# Antibody variants against the thiamine biosynthesis protein ThiS

The target is bacterial ThiS: MNAKTIGIILNGSEIHLKSNSLKELIDSLNLSEARFAVEINREIVPKSQIDNYTLNDKDEVEIVIAVGGG

The starting antibody Fv, with heavy (HC) and light (LC) chains each numbered sequentially: VH: EVQLVQSGAEVKKPGASVKVSCKASGYTSNLYVIHWVRQAPGQGLEWIGGILTFLGYPYYRRKFQGRVTMTADTSTSTVYMELSSLRSEDTAVYYCARSDLTSNRRRHYFDYWGQGTLVTVSS VL: DVQVTQSPSSLSASVGDRVTITCRSSQSLLDSRGDNYLSWYLHKPGKAPQLLIYDASNRASGVPDRFSGSGSGTDFTLTISSLQPEDFATYYCLQSEFLPFTFGQGTKVEIK

Here is the predicted structure of the unmutated complex.
Amino acid sequence: MNAKTIGIILNGSEIHLKSNSLKELIDSLNLSEARFAVEINREIVPKSQIDNYTLNDKDEVEIVIAVGGG
Amino acid sequence: EVQLVQSGAEVKKPGASVKVSCKASGYTSNLYVIHWVRQAPGQGLEWIGGILTFLGYPYYRRKFQGRVTMTADTSTSTVYMELSSLRSEDTAVYYCARSDLTSNRRRHYFDYWGQGTLVTVSS
Amino acid sequence: DVQVTQSPSSLSASVGDRVTITCRSSQSLLDSRGDNYLSWYLHKPGKAPQLLIYDASNRASGVPDRFSGSGSGTDFTLTISSLQPEDFATYYCLQSEFLPFTFGQGTKVEIK
Repeated sequence: MNAKTIGIILNGSEIHLKSNSLKELIDSLNLSEARFAVEINREIVPKSQIDNYTLNDKDEVEIVIAVGGG
Repeated sequence: EVQLVQSGAEVKKPGASVKVSCKASGYTSNLYVIHWVRQAPGQGLEWIGGILTFLGYPYYRRKFQGRVTMTADTSTSTVYMELSSLRSEDTAVYYCARSDLTSNRRRHYFDYWGQGTLVTVSS
Repeated sequence: DVQVTQSPSSLSASVGDRVTITCRSSQSLLDSRGDNYLSWYLHKPGKAPQLLIYDASNRASGVPDRFSGSGSGTDFTLTISSLQPEDFATYYCLQSEFLPFTFGQGTKVEIK
């Protein structure tokens, strides 16, 4: 068994993940066609950093569907 | 216990629209997807699309793009699917089904299903 | 779209028989973590579908031990080790790795 389970807070609710990859979390939500923003612990994570971002236990992740021109 | 309760059967004429509701109960988190699946008479199951309830973000099978709208009302734990420009081939039982995002098994399977809503399209 | 093909389309069997149903995907459903995004459902007319097996081989809560799933990648099998009268139904596999999610065409199991 190679699963590393971490607990994070996603948009205010606890979720348990089998992987510490932010990319895998985002991919599991099927958001590849969406315009979205990610904040982790109140700091924006640029899209260029998502593929290699490693989540830590208890990270607070907020995903927002981006609204243009706002 | 998680339950999905759908609105009742509908009879519609071609060209009309139908809006089916799916109310979730027994679930304390908004981290789930509601999927819609239909079965026309004599046919298999066909996935229509789904909605990430906590984001209000829908995704649709291309075949239905432009005719289907899915919305979520998190205050009532209810998801709606509206299908417009109905034709006789849209006659089917429409099911909502849940995939749970709070477990280690993100959106990989449909663990709870609504009872189904028969939509009949006839002139 | 990923095509999922079930075999056979229908079968007749007696109570107590061992039944196998196969599901073949046009693309691998195995992710880099070793998870297979394939699930099995039982569907009776007039009732909601019921989850039997998730992640190719895990039995859902409350599902009897006679149901088991196996396979990986593109080839998957649902096995009913000793068919019971209540197992008369149509069985579907679902791939959930690629959008759009796609069901197999179904396998109708009839009790002799």

All structures and binding changes described here come from computational prediction, not laboratory measurement.

## HC R105D

HC R105, in CDR-H3, holds a positive charge close to target K18. Replacing it with aspartate brings a large predicted gain, and this mutant becomes the current lead. The aspartate rests against target L17, while its backbone hydrogen-bonds to target S28. Relief of charge repulsion probably contributes.

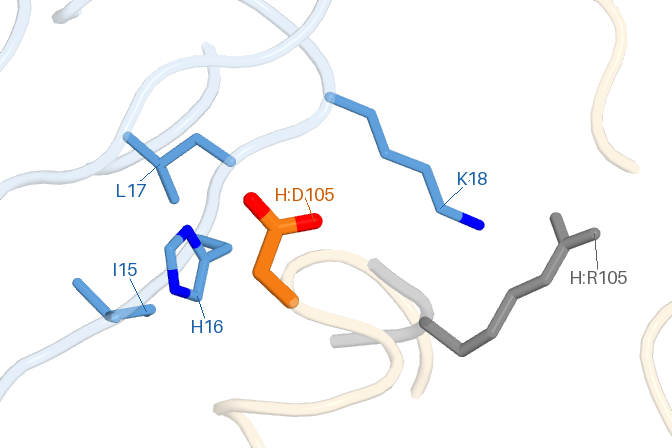
HC R105D near target L17 and K18, with the old binder overlaid on the new pose (old side chain gray, new orange, target blue). In every panel, a dashed line is a polar contact in that particular model; the text goes by what most predictions agree on, which may be fewer bonds.

## HC L31Y, L55D and Y57K

HC L31 touches target L10 and S13, while HC L55 and Y57 together cover target L31, A34, I63 and I65. The triple mutant ranks far worse. It cannot be placed reliably on the target, so its contacts are unknown. Two charges facing a nonpolar patch are a plausible cause, though the bulky tyrosine may also matter.

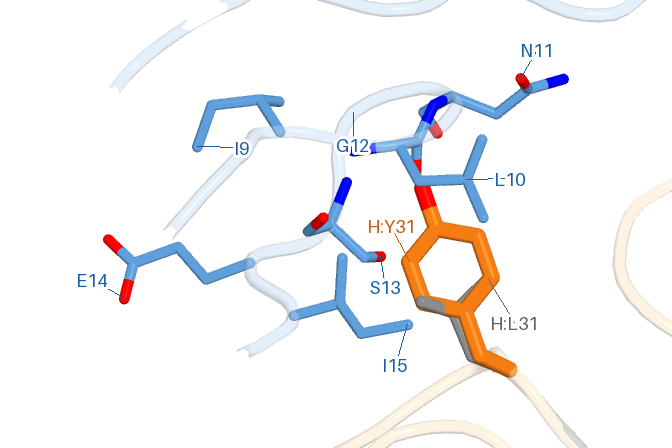
HC L31Y near target L10 and S13, with the mutant overlaid on the earlier pose.

## HC L31V, HC L101K and LC R33L

HC L31 meets target L10 and S13, HC L101 meets target L29, and LC R33 forms a salt bridge with target E24. Together the replacements are predicted to be harmless, but they are not retained. The valine contacts target I15, the lysine keeps target L29 and hydrogen-bonds to the target S28 backbone, and the salt bridge disappears. Gains and losses may cancel.

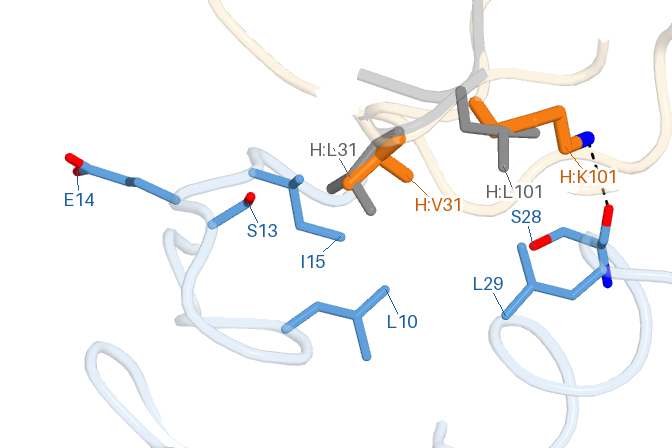
HC L31V and L101K among target L10, I15, S28 and L29.

## LC F101M

LC F101 only grazes target N30. With methionine, computed binding stays about level, and the current lead stands. The new side chain finds no lasting partner, suggesting a peripheral position.

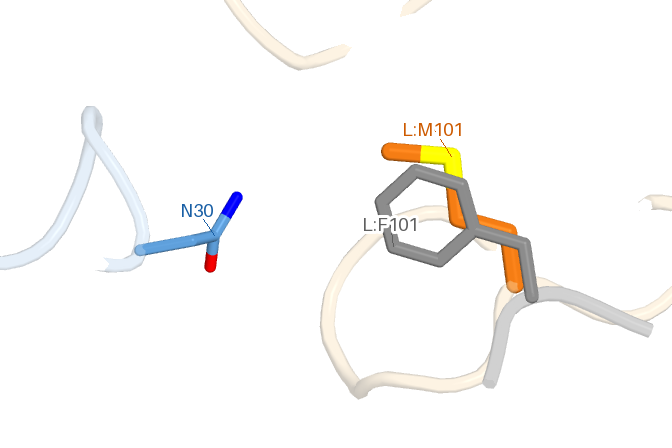
LC F101M beside target N30.

## HC D105G

HC D105 lies against target L17 and hydrogen-bonds through its backbone to target S28. Glycine comes out behind in the prediction. The hydrogen bond survives but the packing does not, so this position appears to benefit from a suitable side chain as well as from losing its positive charge.

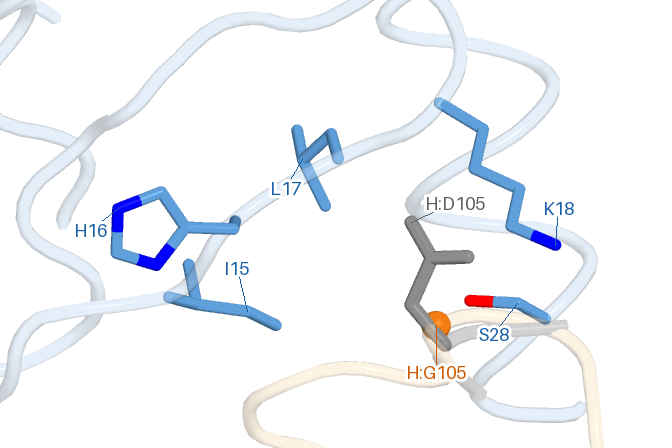
HC D105G near target L17, K18 and S28.

## HC P58A, HC S103N and LC R33D

Neither HC P58 nor HC S103 consistently touches the target, while LC R33 pairs with target E24. The mutant ranks better, and all three replacements enter the current lead. LC D33 and nearby LC D35 now both form salt bridges with target K18. HC A58 remains out of contact, and HC N103 just brushes target H16. Charge complementarity is the likeliest explanation, although no replacement is tested alone.

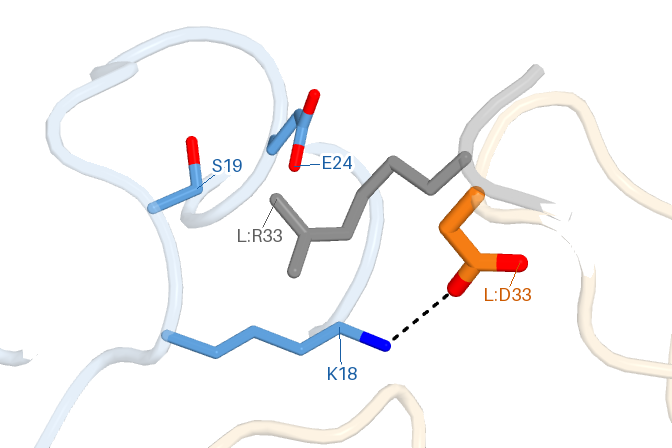
LC R33D with target K18, S19 and E24.

## HC L52R

HC L52, in CDR-H2, sits against target L29 and L31. Arginine causes a large predicted loss. It hydrogen-bonds to target N30 and the backbone of target S28 and L29, but its neighbors HC F54, L55 and Y59 all lose packing. The polar contacts apparently cannot repay the disturbance to a largely hydrophobic surface.

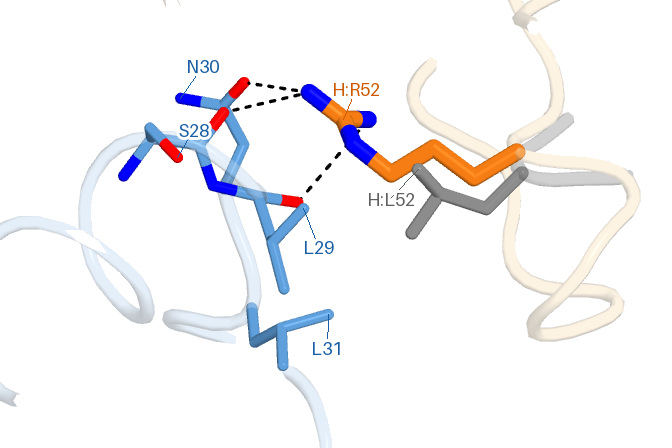
HC L52R facing target S28, L29, N30 and L31.

## HC L31H, Y57F and T102L

HC L31 contacts target L10, S13 and I15, HC Y57 covers target L31, A34 and I65, and HC T102 shares a backbone hydrogen bond with target H16. Computed binding goes down for this mutant. Histidine and phenylalanine preserve the packing, and histidine adds a hydrogen bond to the target L10 backbone. However, the bond to target H16 and the LC salt bridges to target K18 vanish, which may explain the decline.

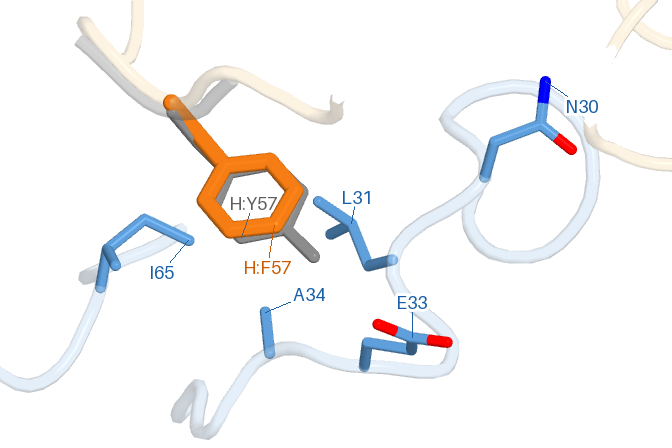
HC Y57F against target L31, A34 and I65.

## HC L101G, LC D33S and LC L99K

HC L101 touches target L29, LC D33 pairs with target K18, and LC L99 leans on target N30. The combination is predicted to be very harmful. Glycine gives up target L29, while lysine still reaches target N30. Serine touches target K18 without a salt bridge, though LC D31 supplies one instead. Lost packing and a looser CDR-H3 may be responsible, but the effects cannot be separated.

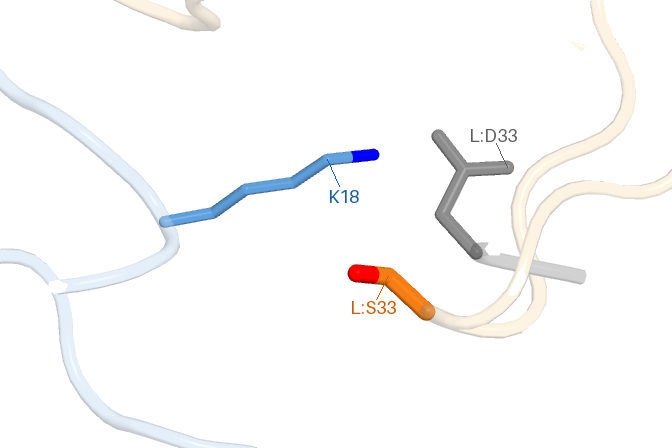
LC D33S next to target K18.

## HC F54I

The ring of HC F54 rests on target L10 and N11. Isoleucine falls far behind in the prediction. It retains only target L10, while HC L31 loses target S13 and HC T102 loses its bond to target H16. Hydrophobicity alone seems insufficient, as a branched side chain cannot reproduce a flat ring.

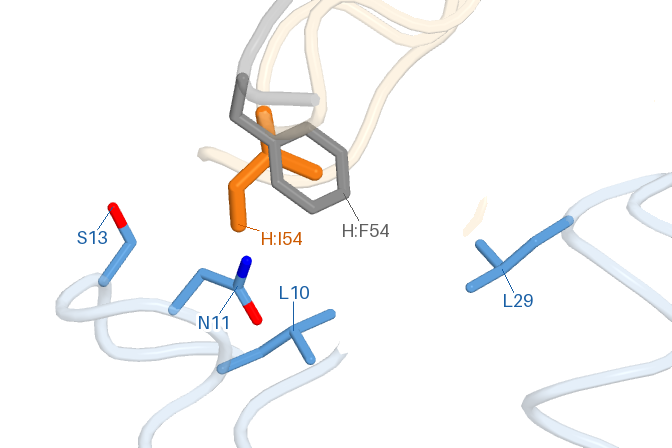
HC F54I near target L10, N11 and S13.

## LC D31S

LC D31 has no persistent target contact in the current lead. Serine is predicted to be neutral and is not carried forward. It also stays out of contact, so this charge seems dispensable while LC D33 and D35 are present.

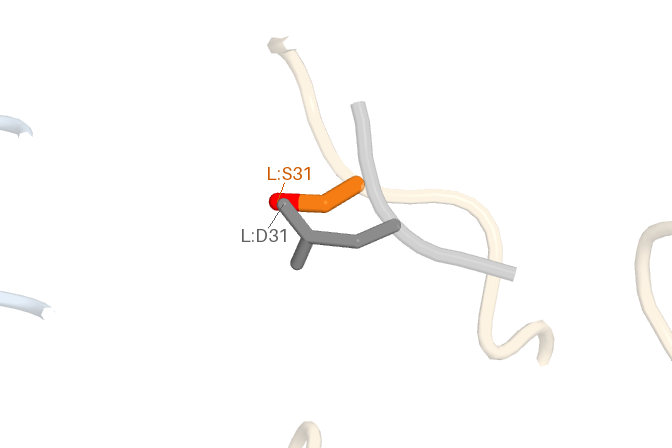
LC D31S, with no target residue near enough to show.

## HC D105P

In the current lead, HC D105 makes only glancing contact with target K18. Computed binding goes up with proline, and the replacement is kept. Its ring nestles against target I15, L17 and S28, and HC R106 gains packing against that same serine. A compact nonpolar residue seems to suit this surface, and proline may also steady the loop.

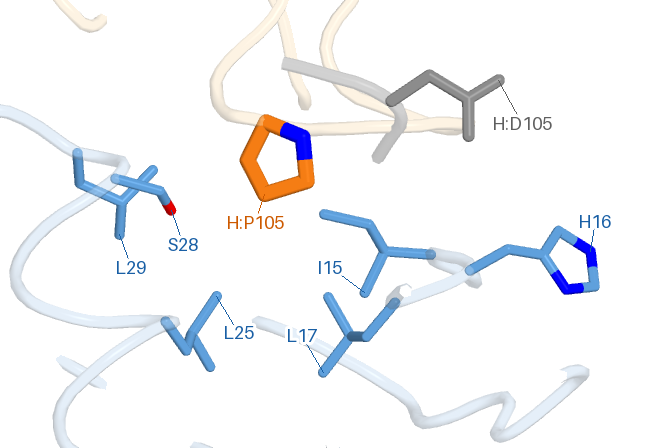
HC D105P near target I15, L17 and S28, with the old binder overlaid on the new pose.

## HC F54S

HC F54 still contacts target L10 and N11. Serine gives a predicted loss. It makes no stable contact, while HC L31 loses target S13 and HC P105 loses target I15. As with isoleucine, the effects spread, suggesting that the aromatic ring helps seat the other loops.

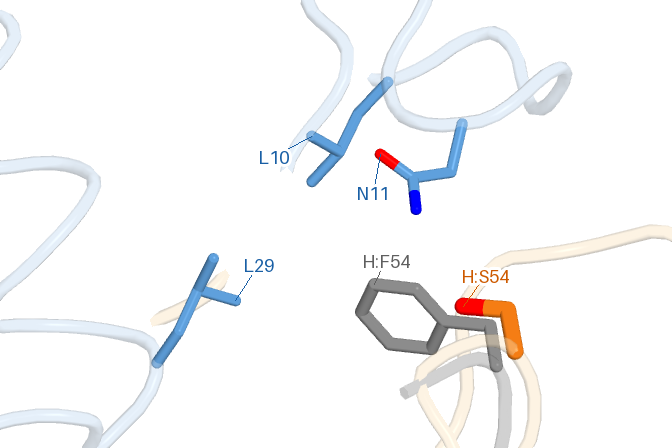
HC F54S beside target L10, N11 and L29.

## HC L55H

HC L55 fits among target L31, I63 and I65. The histidine mutant ranks much worse. It keeps both isoleucines but loses target L31, and its polar ring is probably a poor match for these aliphatic surroundings.

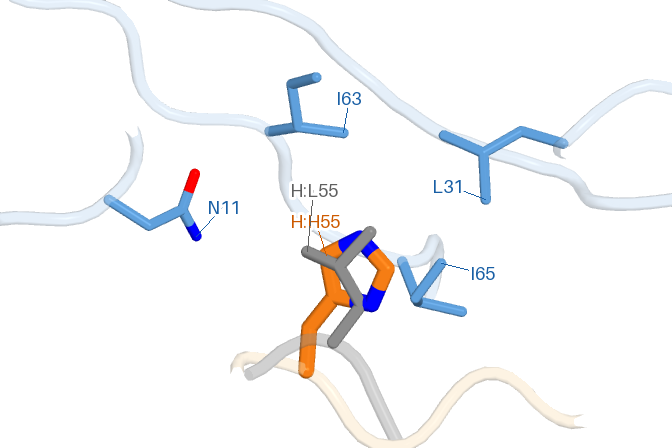
HC L55H among target L31, I63 and I65.

## HC Y57F, P105L and R106K

HC Y57 covers target L31, A34 and I65, HC P105 meets target I15, L17 and S28, and HC R106 also touches that serine. These replacements are predicted to be harmful. Phenylalanine and lysine keep the old contacts, while leucine leaves target L17 and extends to target L10, L25 and L29. Elsewhere, HC F54 loses target L10, and the bond to target H16 and the LC D35 salt bridge disappear. The larger leucine may displace its neighbors, though its effect is not isolated.

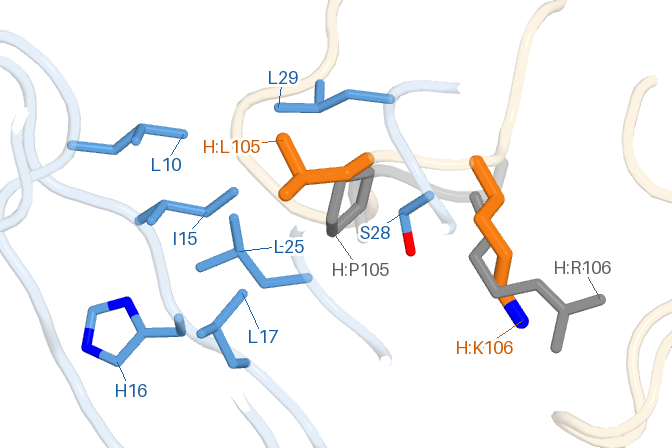
HC P105L and R106K near target I15, L25, S28 and L29.

## HC S29E, L52F and Y57L

HC S29 skims target S13, HC L52 touches target L29, and HC Y57 spans target L31, A34 and I65. Computed binding drops sharply for this mutant. The glutamate backbone hydrogen-bonds to target S13 and phenylalanine adds target N30, but leucine no longer reaches target A34 or I65. HC L55, HC Y59 and LC L99 also lose packing. Redistributing bulk across CDR-H2 probably spoils its fit.

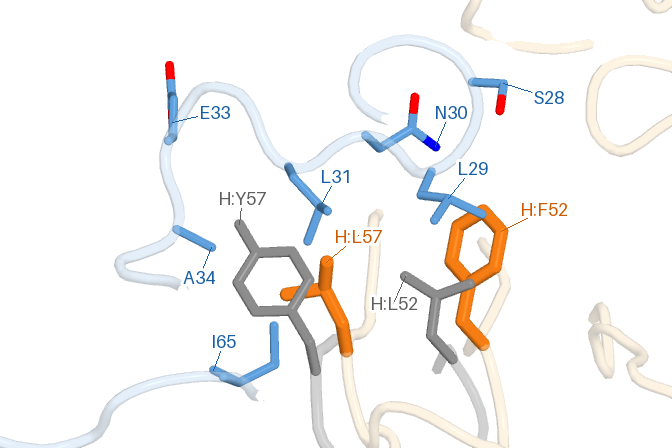
HC Y57L and L52F facing target L29, N30, L31, A34 and I65.

## The final design and what ThiS favors

The best design carries HC P58A, S103N and R105P with LC R33D, and its predicted binding is far better than that of the starting antibody.

Its sequence is: VH: EVQLVQSGAEVKKPGASVKVSCKASGYTSNLYVIHWVRQAPGQGLEWIGGILTFLGYAYYRRKFQGRVTMTADTSTSTVYMELSSLRSEDTAVYYCARSDLTNNPRRHYFDYWGQGTLVTVSS VL: DVQVTQSPSSLSASVGDRVTITCRSSQSLLDSDGDNYLSWYLHKPGKAPQLLIYDASNRASGVPDRFSGSGSGTDFTLTISSLQPEDFATYYCLQSEFLPFTFGQGTKVEIK

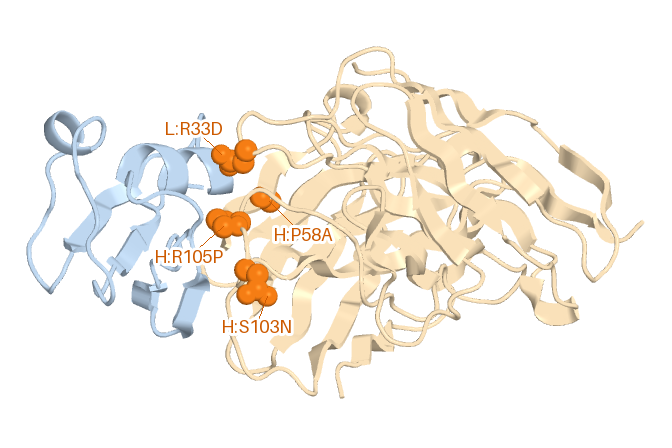
The final complex, with the target pale blue, the binder pale orange and side chains that differ from the start as orange spheres.

The predictions favor a closely fitted hydrophobic CDR-H2: leucine at HC 52 against target L29, phenylalanine at HC 54 against target L10 and N11, and leucine at HC 55 with tyrosine at HC 57 over target L31, A34, I63 and I65. HC L31 extends this surface to target I15.

In CDR-H3, they favor compact proline at HC 105 and an intact backbone hydrogen bond between HC T102 and target H16. Near target K18, they lean toward acidic residues at LC 33 and 35.

The changes to avoid, by these predictions, are arginine at HC 105, charged or polar side chains in the hydrophobic core of CDR-H2, and removal of its aromatic rings. New contacts deserve caution whenever they cost neighboring residues their packing.